Target (archaeal restriction endonuclease type IV Mrr domain-containing protein): MVKLRNMKRDPALMAENVLKGVELEDRIASVARENGFIVKVRWWNVDVVLIRGDTGFVVECKNYELSKGEQRKAIRQLRKNFERMLPMLCEKFNVKQKNVVPVLVANGFSYNSKYVLQFKPEEFINFLKSLGEKVF

Starting minibinder: MSKREQLIALAEAYGKKYPAIKKEAEKLVKVAKKGGKENNLELARIRYRLNIAANESGAEIDTKKLASLL

Folding the sequences together gives this model.
């Protein structure tokens, strides 16, 4: 019997997915701190905020592969949260709104969006690590 | 042809084809030509801004191809 295959309706599997999401958020936050970012975690209903210099990232994390419907919903939610927090974030960290970028991190995507940047977890972590080096 | 050369060629083609996104496409070319890892933060901002400009103007750009070249 494969009752566990219906993950969305199983409270234990839903709780496991929440814990996996928190683990991804914390991993991103740890790497970002090591690479010179100011980091806020689970702030104003946003999973991670990253600030370095005059650039900001508003990050939503899904530690699973996104179906088309799940991806559309995640992007809509990220866009809403991004737009709502943008004035406060820019005032608090003295960054321009044009320099703040919404980012969706997930284990897989069904399509490419023009509304947010999309990364798999290791891709985003490698991106963050690459910013710790300066070459003139 | 390297990924950087492909990125530059693609961005130049988009800027030539779509006046509405020409400014962001030219910025992408400039940053891509500079090279170096410190440019990755600037490339991420320009990539996002180009995507937004394309969406607002209706310019048809291949966001998957652009991402794969960065």
């Amino acid at each position: 019997m494969v009752k566990l295959r219906n993950m969305k309706r199983d409270p234990a599997l839903m709780a496991e997915n929440v814990l996996k999401g928190v683990e991804l958020e914390d991993r991103i936050a740890s790497v970002a701190r090591e690479n010179g970012f100011i980091v806020k975690v689970r702030w104003w209903n946003v999973d991670v905020v990253l600030i370095r210099g005059d650039t900001g990232f508003v990050v939503e994390c899904k530690n699973y592969e996104l179906s088309k419907g799940e991806q559309r919903k995640a992007i809509r939610q990220l866009r809403k949260n991004f737009e709502r927090m943008l004035p406060m974030l820019c005032e608090k960290f003295n960054v321009k709104q044009k320099n703040v970028v919404p980012v969706l991190v997930a284990n897989g995507f069904s399509y490419n969006s023009k509304y947010v940047l999309q990364f798999k977890p290791e891709e985003f972590i490698n991106f963050l690590k690459s910013l710790g080096e300066k070459v003139f | 042809m390297s990924k950087r050369e492909q990125l530059i060629a693609l961005a130049e083609a988009y800027g030539k084809k779509y006046p509405a996104i020409k400014k962001e496409a030219e910025k992408l070319v400039k940053v891509a030509k500079k090279g170096g890892k410190e440019n990755n933060l600037e490339l991420a901002r320009i990539r996002y801004r180009l995507n937004i400009a394309a969406n607002e103007s209706g310019a048809e750009i291949d966001t998957k191809k652009l991402a794969s070249l960065l």

All structures and binding effects described here were predicted computationally, and none was measured in a laboratory.

## Trial 1: Y48L

The Y48L variant was predicted to lose much of the starting design's affinity and was set aside. In binder helix 3, Y48 had hydrogen-bonded to target R79 and rested against target V101, P102 and L117. Leucine lacks both the ring and the hydroxyl, which may explain why the variant could not be placed reliably.

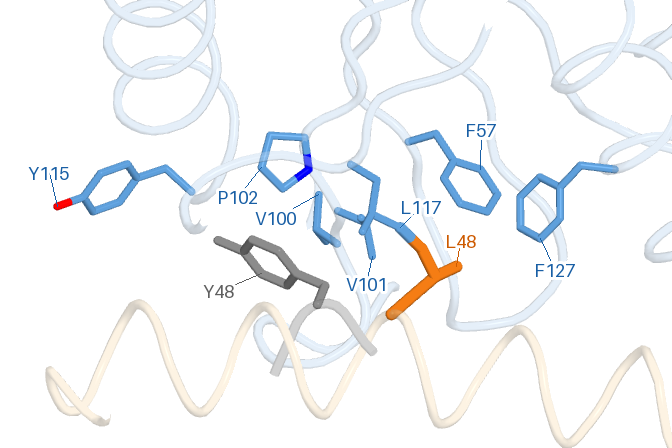
Y48L near target V101, P102 and L117, with the old side chain gray, the new one orange and target residues blue. In every panel, a dashed line is a polar contact in that particular model; only those that persist from model to model count as bonds in the text.

## Trial 2: A59E

Relative to the current lead, still the starting design, A59E was predicted to bind about the same and was not kept. This binder loop residue hydrogen-bonded to target K114 through its backbone both before and after, so the side chain apparently mattered little.

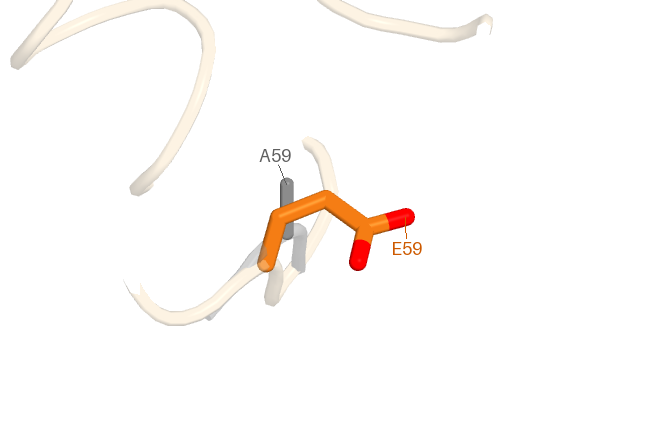
A59E, with no target residue close enough to be drawn.

## Trial 3: Y48W

For Y48W, the predicted binding verdict was strongly unfavorable. No dependable bound arrangement emerged. Tryptophan is aromatic but larger than tyrosine and lacks its hydroxyl. Together with Y48L, this suggested that the site needed tyrosine's shape, its hydrogen bond to target R79, or both.

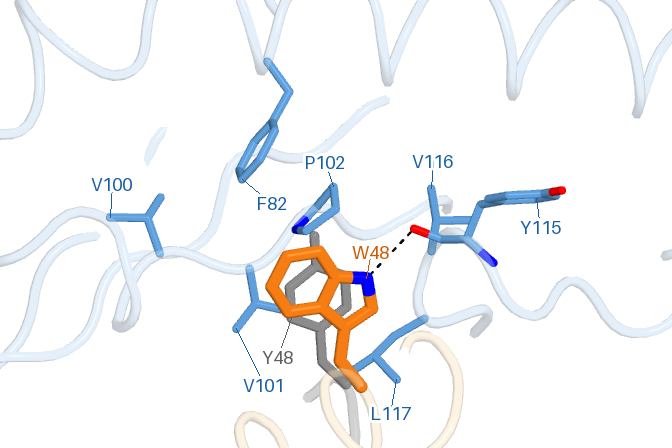
Y48W near target F82, V101, P102 and L117.

## Trial 4: T63L

The T63L variant was predicted to keep roughly the same affinity and was not adopted. In binder helix 4, threonine had touched target K114, whereas leucine also reached target N112 and S113. Binder R49 gained a hydrogen bond to the backbone of target K98, but the added contacts brought no evident benefit.

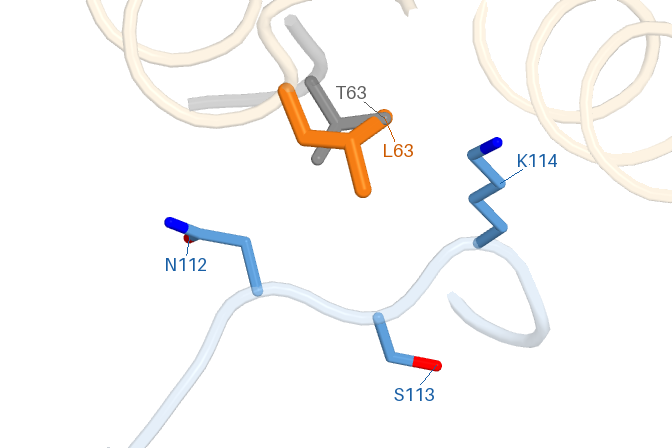
T63L beside target N112, S113 and K114.

## Trial 5: K64I

Relative to the current lead, K64I was predicted to bind better, and it became the new lead. In binder helix 4, lysine had contacted only target N112. Isoleucine nestled against target F109, N112 and Q118 and made a backbone hydrogen bond to N112. A branched hydrocarbon probably suited the F109 ring better than a flexible, charged chain. Binder R49 and N51 also gained hydrogen bonds to the target backbone at K98 and V116, respectively, and binder T63 gained one to target N112.

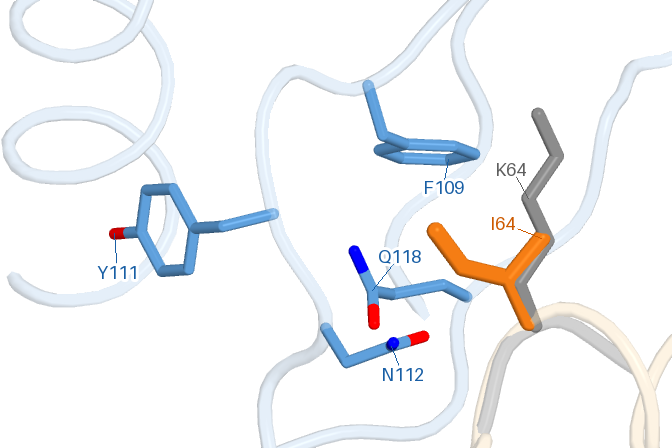
K64I near target F109, N112 and Q118, with the old binder laid onto the new pose.

## Trial 6: N51Q

For N51Q, the predicted binding verdict was strongly unfavorable. In binder helix 3, glutamine preserved asparagine's hydrogen bond to the backbone of target V116 but leaned on target L117 instead of K114. Binder A54, T63 and I64 lost contact with target K114, S113 and Q118, respectively, suggesting that the extra methylene disturbed the surrounding fit.

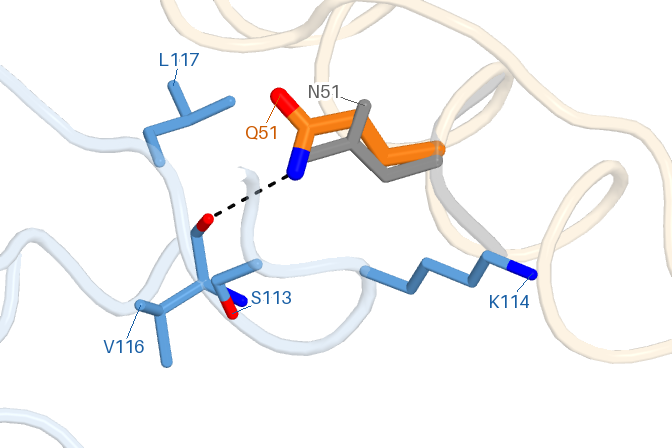
N51Q near target K114, V116 and L117.

## Trial 7: L70I

The L70I variant was predicted to lose affinity. Leucine at the binder's C-terminus had lain against target F119, while isoleucine found no lasting contact. Binder T63 and I64 also lost their contacts with target Q118. Branching closer to the backbone may have shortened the residue's reach toward the ring.

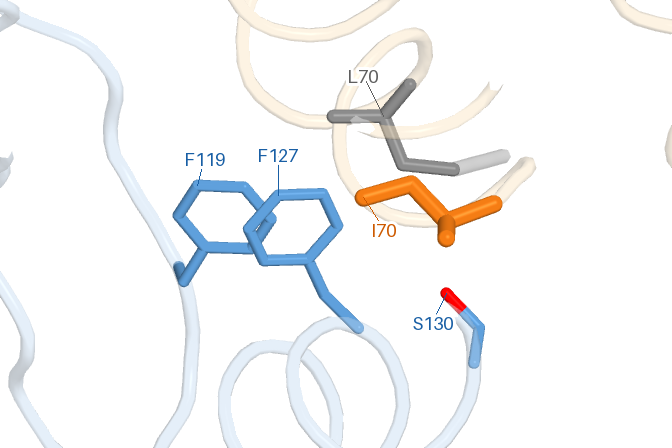
L70I near target F119, F127 and S130.

## Trial 8: L41S

Relative to the current lead, L41S was predicted to bind far worse. From binder helix 3, leucine had filled a largely nonpolar patch formed by target F37, R52, T55, F57 and L131. The variant had no reliable placement, probably because small, polar serine could not cover that surface.

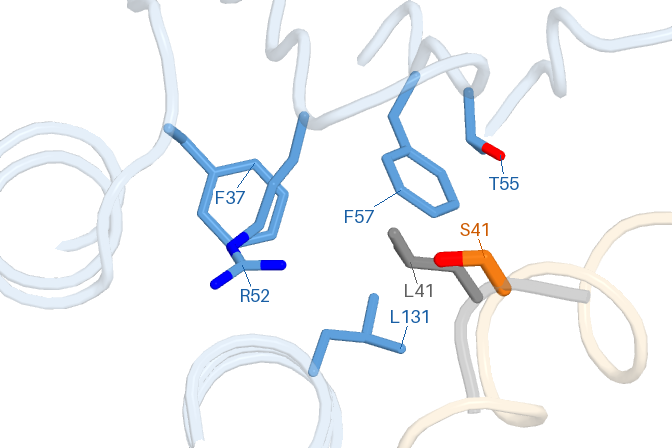
L41S among target F37, R52, T55, F57 and L131.

## Trial 9: T63F

For T63F, the predicted binding verdict was strongly unfavorable, and the model settled on no trustworthy complex. In the current lead, binder T63 hydrogen-bonded to target N112, Q118 and the S113 backbone. Phenylalanine may have been too bulky for this polar site. Leucine had been tolerated, but only in the starting design, where those bonds were absent.

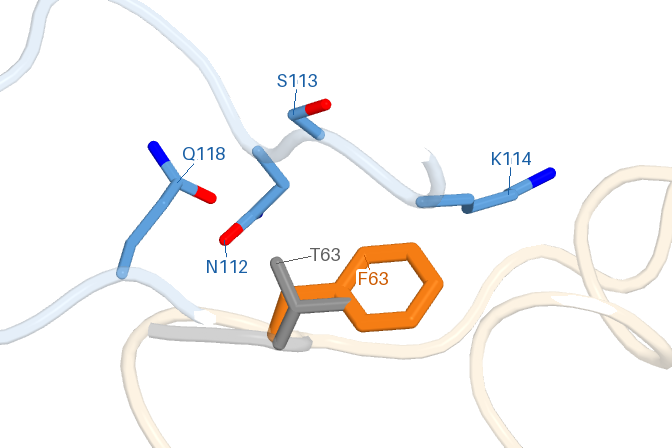
T63F near target N112, S113, K114 and Q118, with the variant laid onto the earlier design's pose.

## Trial 10: I64D

The I64D variant was predicted to lose affinity. Aspartate hydrogen-bonded to target N112 but gave up isoleucine's packing against target F109 and Q118. Binder N55 gained a hydrogen bond to target Y115, while binder R45 and N51 lost theirs to target N99 and V116. A short, charged group seemed a poor substitute for nonpolar surface.

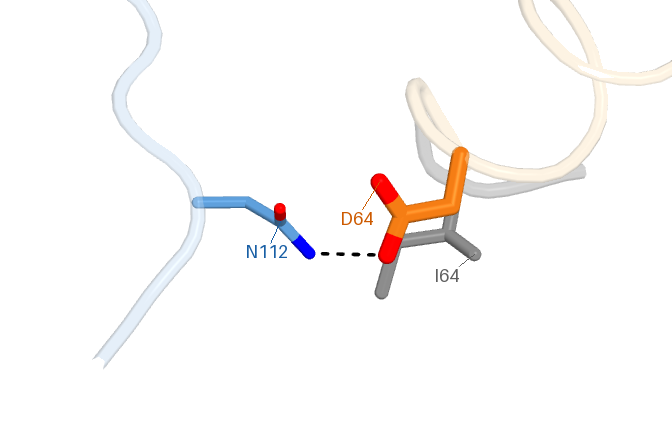
I64D beside target N112, with the old binder laid onto the new pose.

## Trial 11: I64H

Relative to the current lead, I64H was predicted to bind far worse. Histidine touched only target N112, without isoleucine's backbone hydrogen bond, and binder R49 and N51 lost their bonds to the target backbone. A flat, polar ring apparently could not reproduce isoleucine's fit against target F109 and Q118.

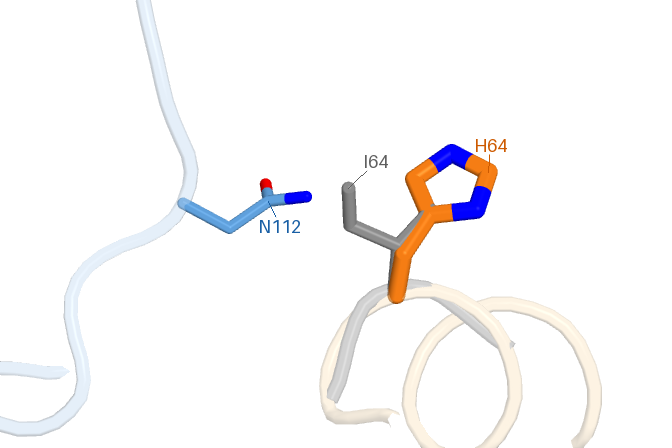
I64H beside target N112, with the old binder laid onto the new pose.

## Trial 12: E60L

For E60L, the predicted binding verdict was unfavorable. Glutamate and leucine in this binder loop both merely grazed target K114, so the contacts did not explain the result.

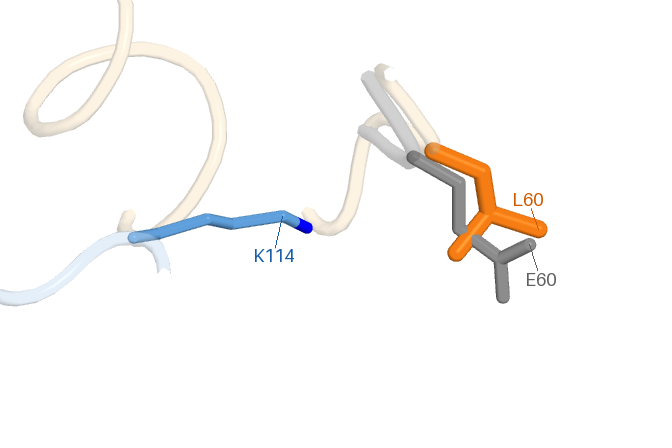
E60L near target K114.

## Trial 13: N51S

The N51S variant was predicted to lose affinity sharply. Serine still touched target K114 but lacked the hydrogen bond to the target V116 backbone, and binder T63 and I64 lost their hold on target Q118. Since glutamine had kept the V116 bond and also fared badly, asparagine's length probably mattered along with its amide.

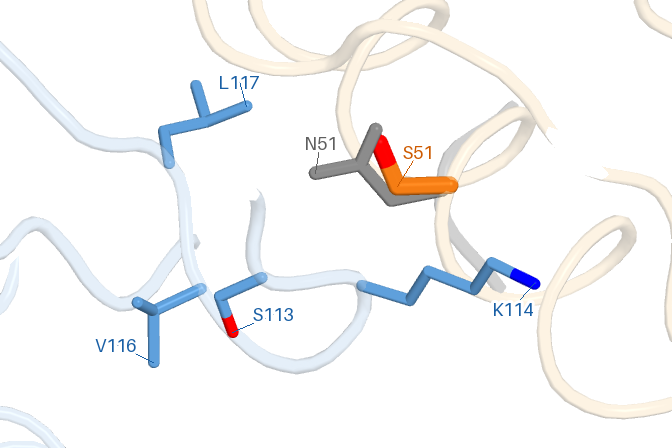
N51S near target K114, V116 and L117.

## Trial 14: I64S

Relative to the current lead, I64S was predicted to bind worse. Like aspartate, serine hydrogen-bonded to target N112 but missed target F109 and Q118. Binder R45 gained contact with target V101, while the hydrogen bonds that binder R49, N51 and T63 had acquired with K64I disappeared. This again pointed to a need for nonpolar bulk.

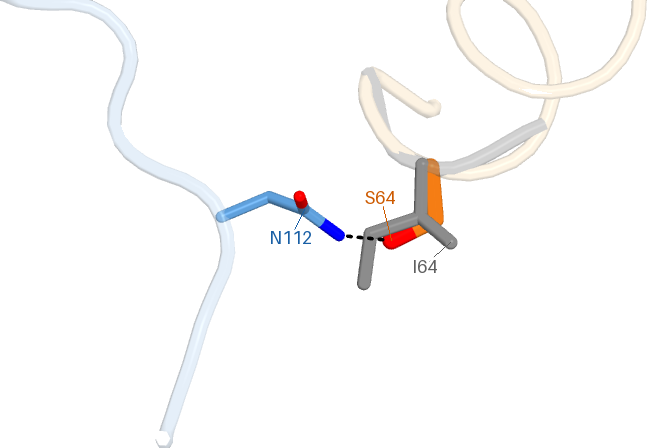
I64S beside target N112, with the old binder laid onto the new pose.

## Trial 15: E38W

For E38W, the predicted binding verdict was strongly unfavorable. Neither side chain at this binder loop position contacted the target consistently. The binder nevertheless shifted, and its R45, N51 and A54 lost interactions with target N99, V116 and K114, respectively. The local contacts did not explain the movement.

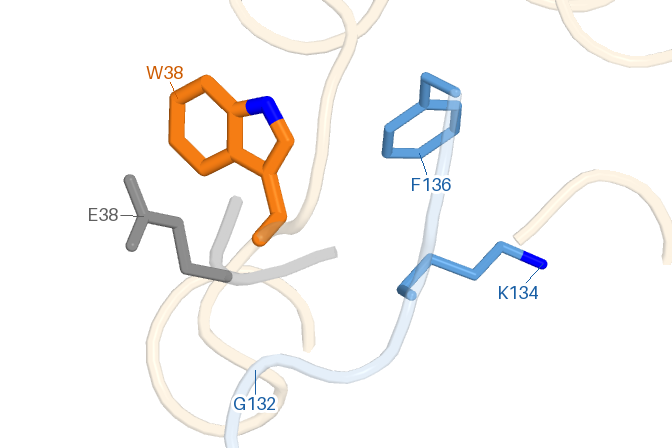
E38W near target G132, K134 and F136, with the old binder laid onto the new pose.

## Trial 16: N40Q

The N40Q variant was predicted to lose affinity. In binder helix 3, glutamine kept asparagine's contact with target L131 but not its hydrogen bond to target S130, perhaps because the longer chain misplaced the amide. Binder T63 and I64 also lost their contacts with target Q118.

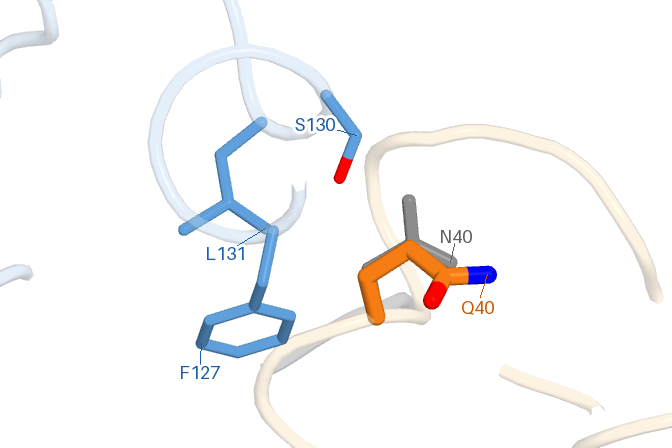
N40Q near target F127, S130 and L131.

## Trial 17: R49T

Relative to the current lead, R49T was predicted to bind worse. From binder helix 3, arginine had hydrogen-bonded to target N99 and the K98 backbone, despite lying near that lysine's positive charge. Threonine was probably too short to reach either, suggesting that the bonds had outweighed any repulsion. Binder R47 also lost contact with target L117, and binder T63 lost a hydrogen bond to target N112.

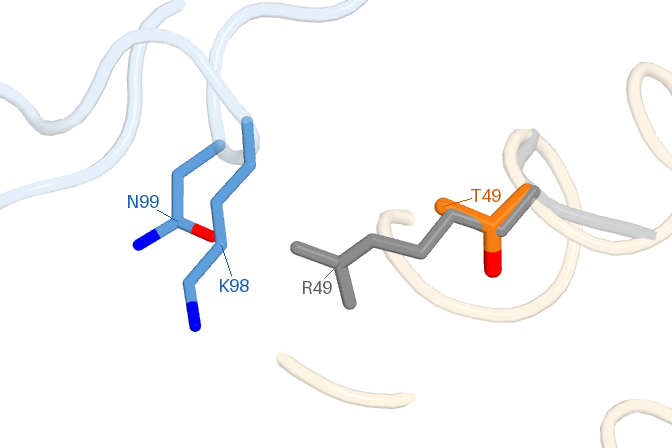
R49T near target K98 and N99.

## Trial 18: A67Y

For A67Y, the predicted binding verdict was strongly unfavorable. In binder helix 4, alanine's methyl group had sat against target F119. The tyrosine variant gave no credible bound structure, possibly because there was no room for a ring.

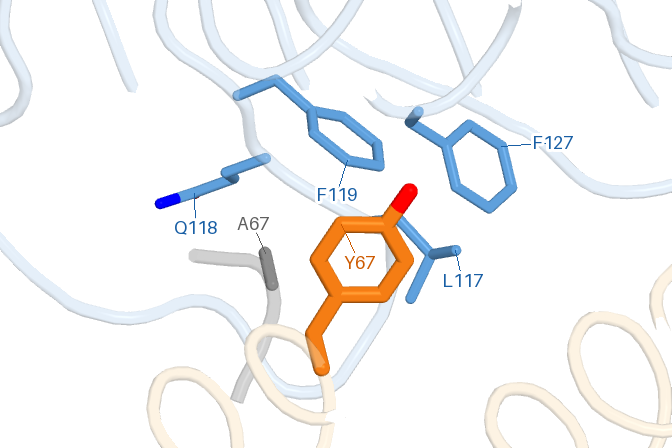
A67Y near target L117, Q118, F119 and F127.

## Trial 19: R47K

The R47K variant was predicted to gain substantial affinity and became the current lead. In binder helix 3, arginine had pressed against target L117, whereas lysine only brushed it. Binder R45 and T63 lost hydrogen bonds to target N99 and Q118, and binder L70 left target F119. These losses did not explain the gain, although removing a bulky guanidinium group from beside a nonpolar residue may have helped.

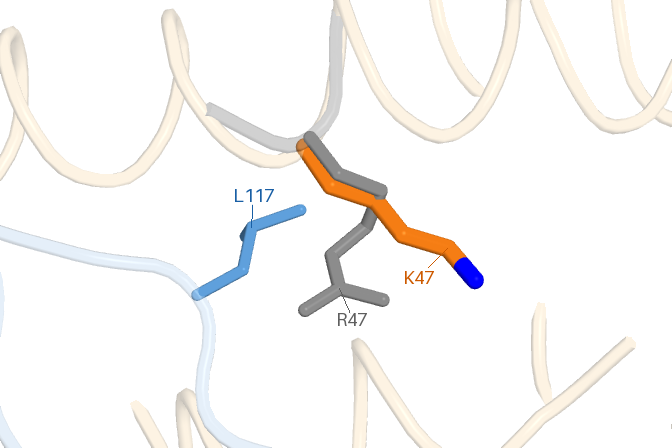
R47K beside target L117.

## Final design and the target's preferences

The best design was K64I+R47K, which had a confidently modelled interface and was predicted to bind far better than the starting design.

Final sequence: MSKREQLIALAEAYGKKYPAIKKEAEKLVKVAKKGGKENNLELARIKYRLNIAANESGAEIDTIKLASLL

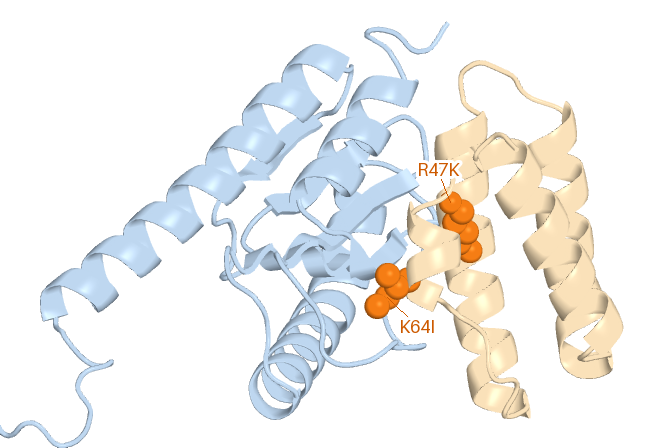
The final complex, with the target pale blue, the binder pale orange and the K64I+R47K side chains as orange spheres.

The predictions favored close-fitting nonpolar residues opposite the target's aromatic rings: binder L41 against F57 and L131, I64 against F109, and a small A67 against F119. They preferred leucine to isoleucine at binder position 70, which finally rested on target F127. Binder position 48 called for tyrosine, spanning target V101, P102 and L117 while hydrogen-bonding to R79.

Among polar binder residues, the predictions favored asparagine at 40 opposite target S130, asparagine at 51 beside target K114, and threonine at 63 against target N112 and S113. Arginine outperformed threonine at 49, and lysine outperformed arginine at 47. Binder E38 and R45 formed salt bridges with target R52 and D54 in the final model, although R45 was never varied.

The predictions argued against replacing binder Y48, changing the length of N40 or N51, placing the tested polar residues at 41 or 64, and adding aromatic bulk at 38, 63 or 67. They also disfavored leucine at 60, despite its marginal contact with the target.